Side-chain changes in a minibinder against acyl-CoA thioesterase

The starting design was an 85-residue minibinder that lay against its target, acyl-CoA thioesterase, chiefly through one helix and a short strand. All structures and binding outcomes described here were computed predictions, not measurements.

Target sequence: MKNFSCVFRIGFQDTDSTGRVYFPNYVRWFDMALIEFLRQNNIVFDQVGRLFMDGKTSNNSFVIGEYGCRIEKPSRYDELVEAFVESAEIRNKSVKVMFRLENTEHEVLAKGFITYVYIDTEQGRAEELPEIFRKIFKTLNNSSPKT

Starting design: PNFEEKKEAHLKEMRVFIRAALRAGSDEGVREVEKMFRHFLRDGRFPFQQFKEVVDEMREMMNEVAKEEGVDVEFNFIAFDAFAN

Predicted structure:
């Protein structure tokens, strides 16, 4: 399976007054791409940010512990781009997810990462990442599709 | 011609090119198929609902043709609404 990706056109709301992408939007797009990846795996967030999966609401969520982005080429209003959820480094209580953004020519425009920490929302404490998430995130590390 | 007719005509045309590209070579053919798809989306400038339909139907068609041709690939992409972000 090819890496999961989201394809979209850069809008005015994503740019600054020069027509270039306002820098935080790269990380926002990567985060949104992960959210869509989770949705494809029947994992969604409720309106207060708690995880709902397989018909069960939990007291748990993901919070961002760290992130980074390297912009390799400029991006502008009206360009068609694709955000890839590339791979995951699975830890005990967190997962570091790697991302890239490409243009229509397969050129890398940006690379980034986000570390998601699994928490109990009532205690505010990090908890061990459940096996369901370990299995789902492991699928990202198989760049060749399963057939 | 309306959007549905233009879309169906283009998808039929694309199916022929996708089959030919996948037969010509695995990795290079896959990249060529992805470029053809991306260029169509880039040039089409579809409103989001139409964009989503094209993306979904193209993904389904690309995977169907790959299976028919015995090419070991599964395309895994969705449409993203930039204005909803």

The binder's strand and flanking loops, from Glu74 to Phe80, formed backbone hydrogen bonds with target Lys2, Ser5 and Val7, and the tail beyond reached target Phe8, Gln13 and Met32. Its second helix ran across target Leu80, Glu82 and the loop from Thr104 to His106, while its third helix covered target Val7. Each mutant was made from, and compared with, the best design so far, called the incumbent. All changes were in the binder.

1. Phe83His replaced a tail residue that rested against target Gln13. The change was predicted to be very harmful, and the starting design remained the incumbent. The mutant could not be placed reliably on the target, so there were no new contacts to explain the result.

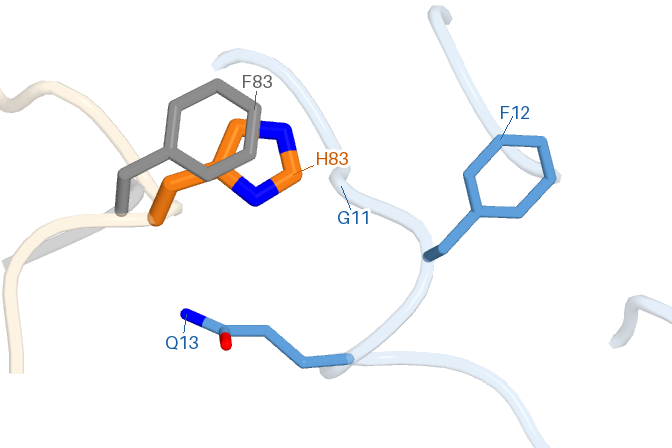
Phe83His is shown with the old side chain in gray, the new one in orange, and target Gly11, Phe12 and Gln13 in blue. Here and below, any dashes link polar atoms that lie close in one sampled model; the text goes by what most predictions agree on, which may be fewer bonds.

2. Ala82Pro altered the neighboring tail residue, which touched target Phe8. This was expected to help, and the mutant became the incumbent. Proline kept that contact and added a backbone hydrogen bond to target Arg28, although binder Asn85 left target Met32. Because its ring restricts the backbone, proline may have held the tail in a shape suited to this surface.

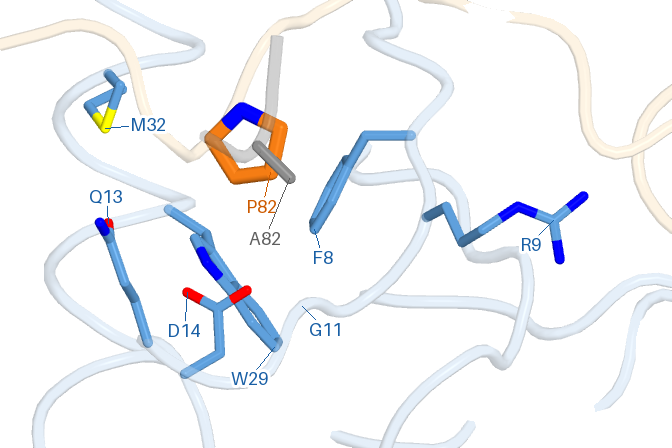
Ala82Pro is shown with target Phe8, Trp29 and Met32.

3. Leu41Ala shortened a second-helix residue that lay against target Leu80 and hydrogen-bonded through its backbone to target Arg9. It was expected to hurt badly and was dropped. No dependable bound arrangement emerged. Alanine can make the same backbone bond, so the likelier cause was the loss of leucine's nonpolar bulk.

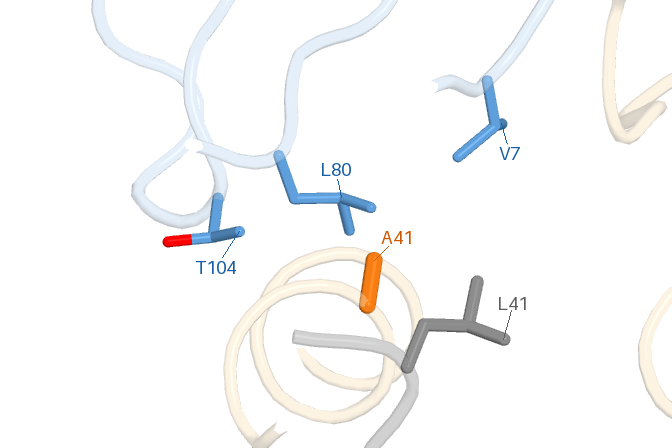
Leu41Ala is laid onto the incumbent's pose beside target Val7, Leu80 and Thr104.

4. Phe77Ser put a small polar residue in the binder's strand, where the ring had only grazed target Ser5, Val7 and Glu82. Predicted to be very harmful, it was not kept. The mutant's position on the target was uncertain. Such light contacts did not explain so large an effect, though the ring may have braced the strand against the rest of the binder.

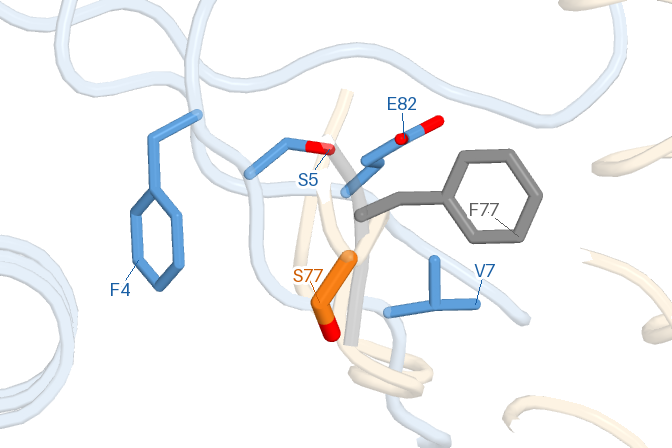
Phe77Ser is laid onto the incumbent's pose beside target Phe4, Ser5, Val7 and Glu82.

5. Phe83His again replaced the ring touching target Gln13, now with binder Pro82 beside it. This time it was predicted to be helpful and was carried forward. Histidine lay against target Gln13 and Asp14 and hydrogen-bonded to both, which a phenylalanine side chain cannot do. Elsewhere, binder Glu34 met target His106, and binder Arg38 gained bonds to target Glu102 and Asn103. Only Pro82 distinguished this mutant from the first, suggesting that proline positioned the histidine to reach its polar partners.

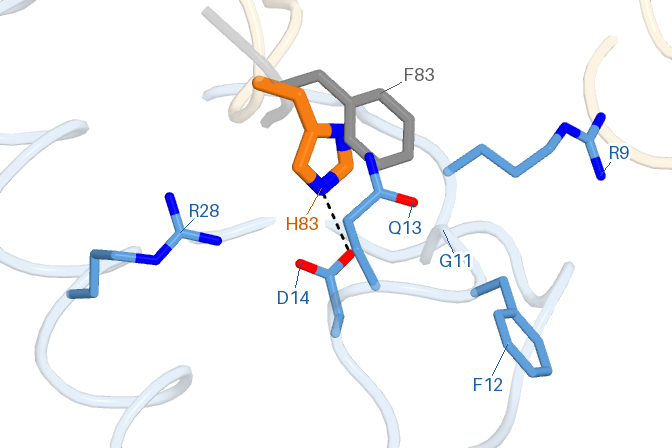
Phe83His is shown with target Gln13, Asp14 and Arg28.

6. Arg38Glu reversed a charge on the second helix. The arginine had formed salt bridges with target Glu82 and Glu102, hydrogen-bonded to Asn103 and His106, and touched Leu80 and Thr104. The reversal was expected to hurt, and the incumbent stood. Glutamate found a salt bridge with target Lys146 but sat close to target Glu82, and that repulsion probably outweighed the gain.

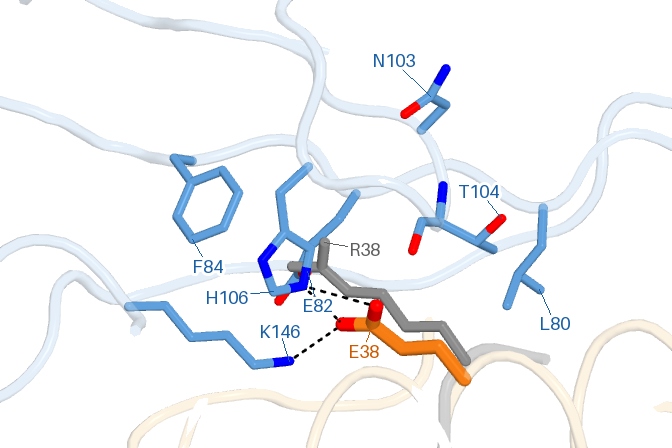
Arg38Glu is shown with target Glu82, Thr104, His106 and Lys146.

7. Ala79Trp greatly enlarged a strand residue that just brushed target Val7. The mutant was discarded, as the change was predicted to be very harmful. Tryptophan covered target Val7, Phe8 and Leu80, but binder Phe51 lost contact with the first two, and binder Arg45 lost its salt bridge to target Asp78. The new ring apparently competed for space that the binder already filled.

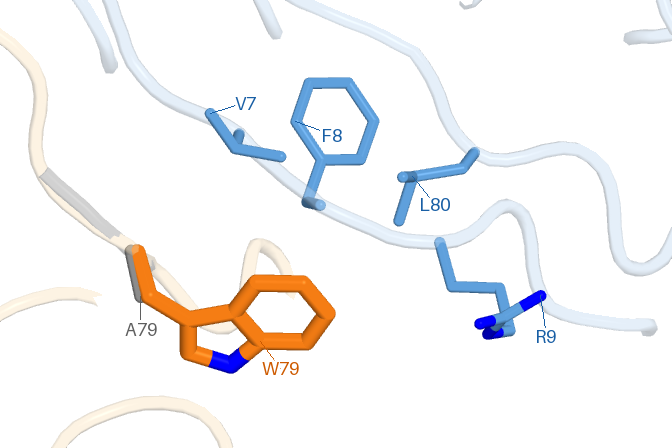
Ala79Trp is shown with target Val7, Phe8, Arg9 and Leu80.

8. Glu28Ser and Pro82Met came together. The glutamate had no lasting target contact, whereas the proline touched target Phe8 and Met32 and bonded through its backbone to Arg28. The pair was expected to hurt and was set aside. Ser28 also lacked a steady partner, and Met82 lay against target Phe8 and Trp29 without the Arg28 bond. Binder His83 no longer nestled against target Gln13. A looser tail was a plausible cause, though neither change was tested alone.

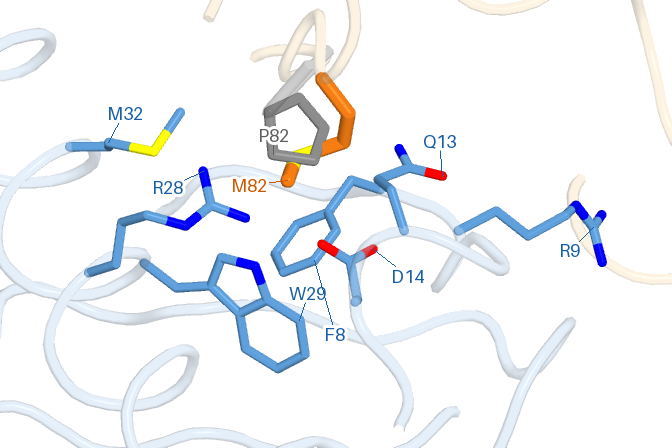
Pro82Met is shown with target Phe8, Arg28, Trp29 and Met32.

9. Arg38Leu removed the arginine bridging target Glu82 and Glu102, while Phe80Val shrank a residue lying on target Cys6, Phe8 and Met32. Together they were predicted to be helpful, and both entered the incumbent. Leu38 gave up the polar bonds but stayed against target Leu80 and Thr104. Val80 kept the ring's contacts and the backbone bond to target Val7, and also reached target Glu36. Compact nonpolar side chains may have fitted these sites more easily, but the credit could not be assigned to either change.

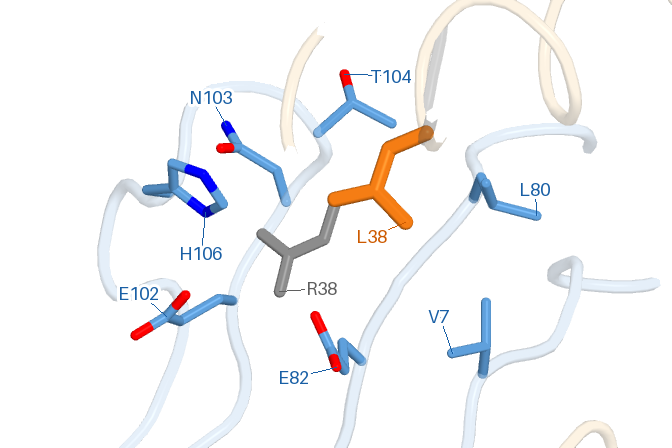
Arg38Leu is shown with target Leu80, Glu82, Glu102 and Thr104.

10. Glu34Met removed a charge from a second-helix position that skimmed target His106. It was expected neither to help nor to hurt, so the incumbent stayed. Methionine made only glancing contact with target Glu82 and His106, and was probably too peripheral to bury much nonpolar surface.

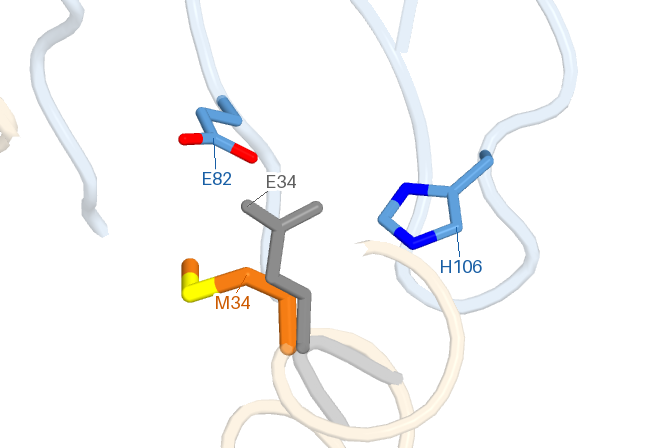
Glu34Met is shown with target Glu82 and His106.

11. Arg31Gln was paired with Glu74Trp. The arginine had touched target His106 and formed a salt bridge with Glu102 near the like-charged Arg100; the glutamate had rested on target Met1, its backbone paired with Lys2. The combination was predicted to be harmless but no improvement, and was not kept. Gln31 retained a backbone bond to target His106 and hydrogen-bonded to target Thr147, while Trp74 reproduced the old contacts. Losing an attraction and a repulsion together at position 31 may have evened out.

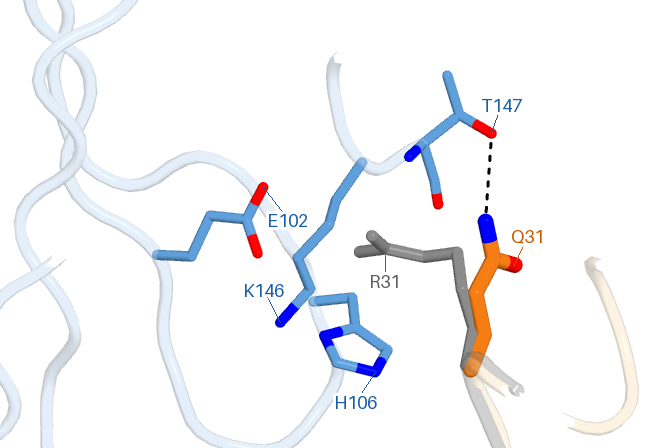
Arg31Gln is shown with target Glu102, His106 and Thr147.

12. Arg31Leu replaced the same arginine beside target Glu102 and His106, and Phe51Trp enlarged the third-helix ring over target Val7, Phe8 and Leu80. These changes were predicted to be harmful, leaving the incumbent in place. Leu31 touched target His106 and Thr147, Trp51 kept the same partners, and binder Arg42 lost its close fit against target Thr104. The larger ring may have strained the interface, although this mutant alone could not show which change was responsible.

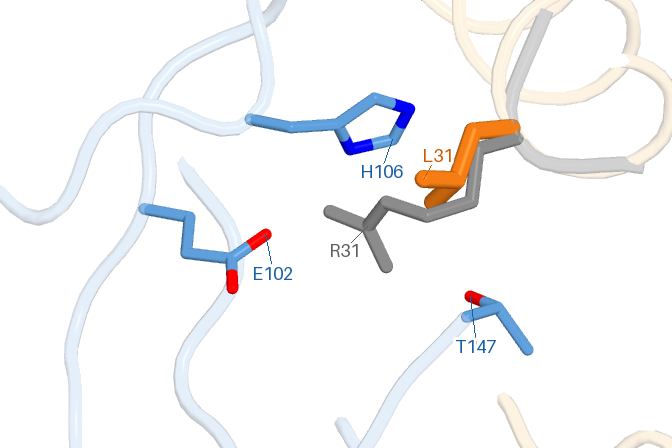
Arg31Leu is shown with target Glu102, His106 and Thr147.

13. Glu74Val changed the loop residue that contacted target Met1 and Lys2. It was expected to make little difference and was not adopted. Valine, like glutamate and tryptophan, lay against target Met1 and kept the backbone bond to Lys2. The position seemed to work mainly through its backbone, which would explain why such different side chains served.

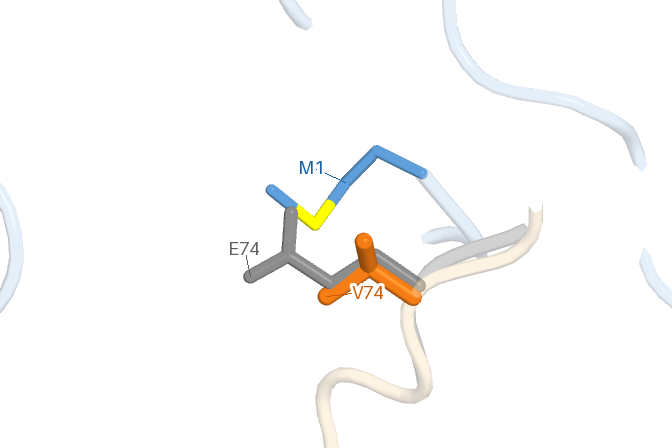
Glu74Val is shown with target Met1.

14. Pro82Asp placed a charge where proline had met target Phe8, Met32 and Arg28. This was expected to hurt, and proline stayed. Aspartate held no stable contact, and the effect spread to its neighbors: binder Val80 slipped off target Phe8, and binder His83 fitted less closely against target Asp14. As with methionine, removing proline probably loosened the tail, and a carboxylate would also suit this nonpolar patch poorly.

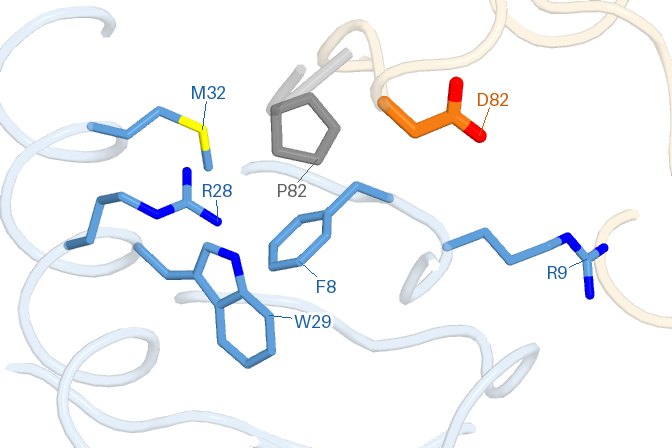
Pro82Asp is shown with target Phe8, Arg28 and Met32.

15. Arg31Lys kept the positive charge at the position near target Arg100, Glu102 and His106. Predicted to be harmless, with no real benefit, it did not displace the incumbent. Lysine preserved the contacts with target His106 but neither bridged to Glu102 nor approached Arg100, again suggesting that the salt bridge was worth little beside a like charge.

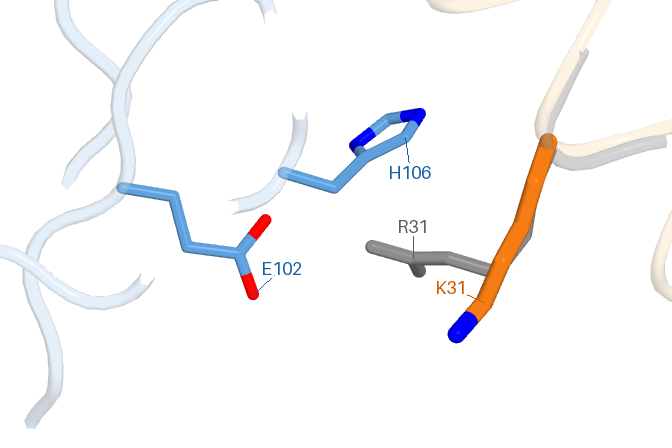
Arg31Lys is shown with target Glu102 and His106.

16. Ala24Lys changed a first-helix residue with no regular target partner, and Phe51Met replaced the ring covering target Val7, Phe8 and Leu80. The pair was expected to be neutral, and neither was carried forward. Lys24 found no steady contact, and Met51 reached those target residues only lightly. A snug aromatic fit was apparently not essential here, unless the lysine masked a loss.

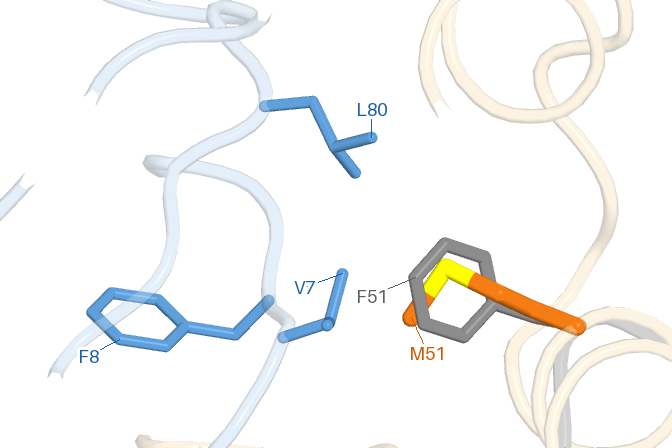
Phe51Met is shown with target Val7, Phe8 and Leu80.

17. Arg31Leu, now alone, removed the arginine that bridged to target Glu102 and touched His106. The change was predicted to be harmless, though no better, and the incumbent remained. Leucine kept the backbone bond to target His106 and lay against His106 and Thr147, while binder Lys35 regained a salt bridge with target Glu105. This pointed to Phe51Trp as the likely source of harm in mutant 12.

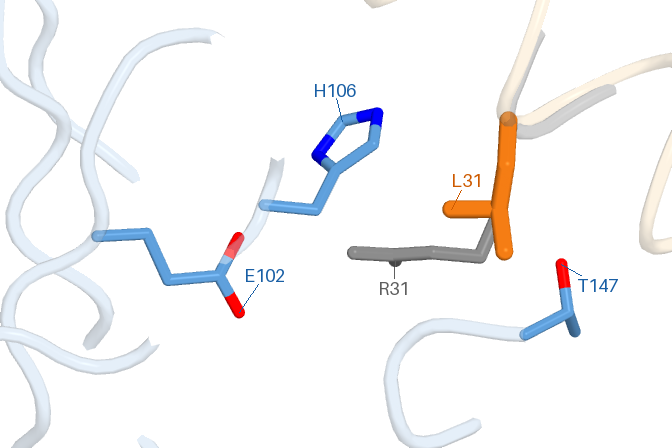
Arg31Leu alone is shown with target Glu102, His106 and Thr147.

The best design overall was mutant 9, carrying Arg38Leu, Phe80Val, Ala82Pro and Phe83His. Together these changes were expected to help greatly relative to the start, and the interface was modelled with confidence.

Final design: PNFEEKKEAHLKEMRVFIRAALRAGSDEGVREVEKMFLHFLRDGRFPFQQFKEVVDEMREMMNEVAKEEGVDVEFNFIAVDPHAN

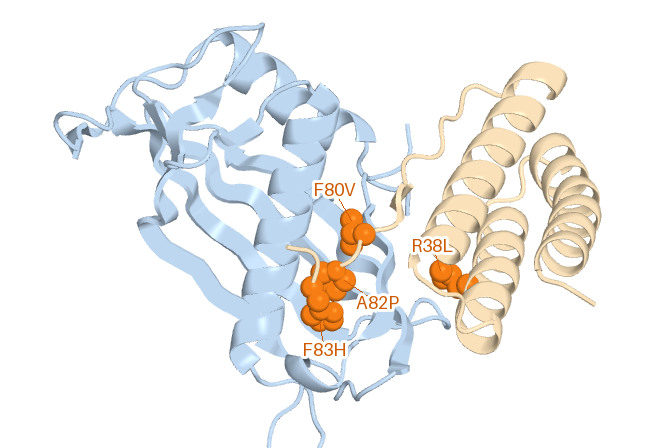
The whole final complex is shown with the target in pale blue, the binder in pale orange, and side chains that differ from the start as orange spheres.

Against this target, the predictions favored a binder that paired its backbone with target Lys2, Ser5 and Val7 through positions 74, 76, 78 and 80, with nonpolar side chains around that pairing. Binder Ile78 and Val80 covered the surface around target Cys6, and Leu38 and Leu41 met target Leu80, although Leu38 and Val80 were favored only as a pair. In the tail, the preference was for a rigid proline at 82 against target Phe8 and Met32 and, only with that proline in place, a hydrogen-bonding histidine at 83 for target Gln13 and Asp14.

The predictions disfavored trimming binder Leu41 or Phe77 to small residues, placing an acid at 38 beside target Glu82, and replacing binder Pro82. They also argued against crowding target Val7, Phe8 and Leu80 with tryptophan at binder position 79, where alanine fitted, and probably at 51, where phenylalanine or methionine sufficed. Binder positions 31, 34 and 74 accepted varied chemistry but offered no predicted gain in binding.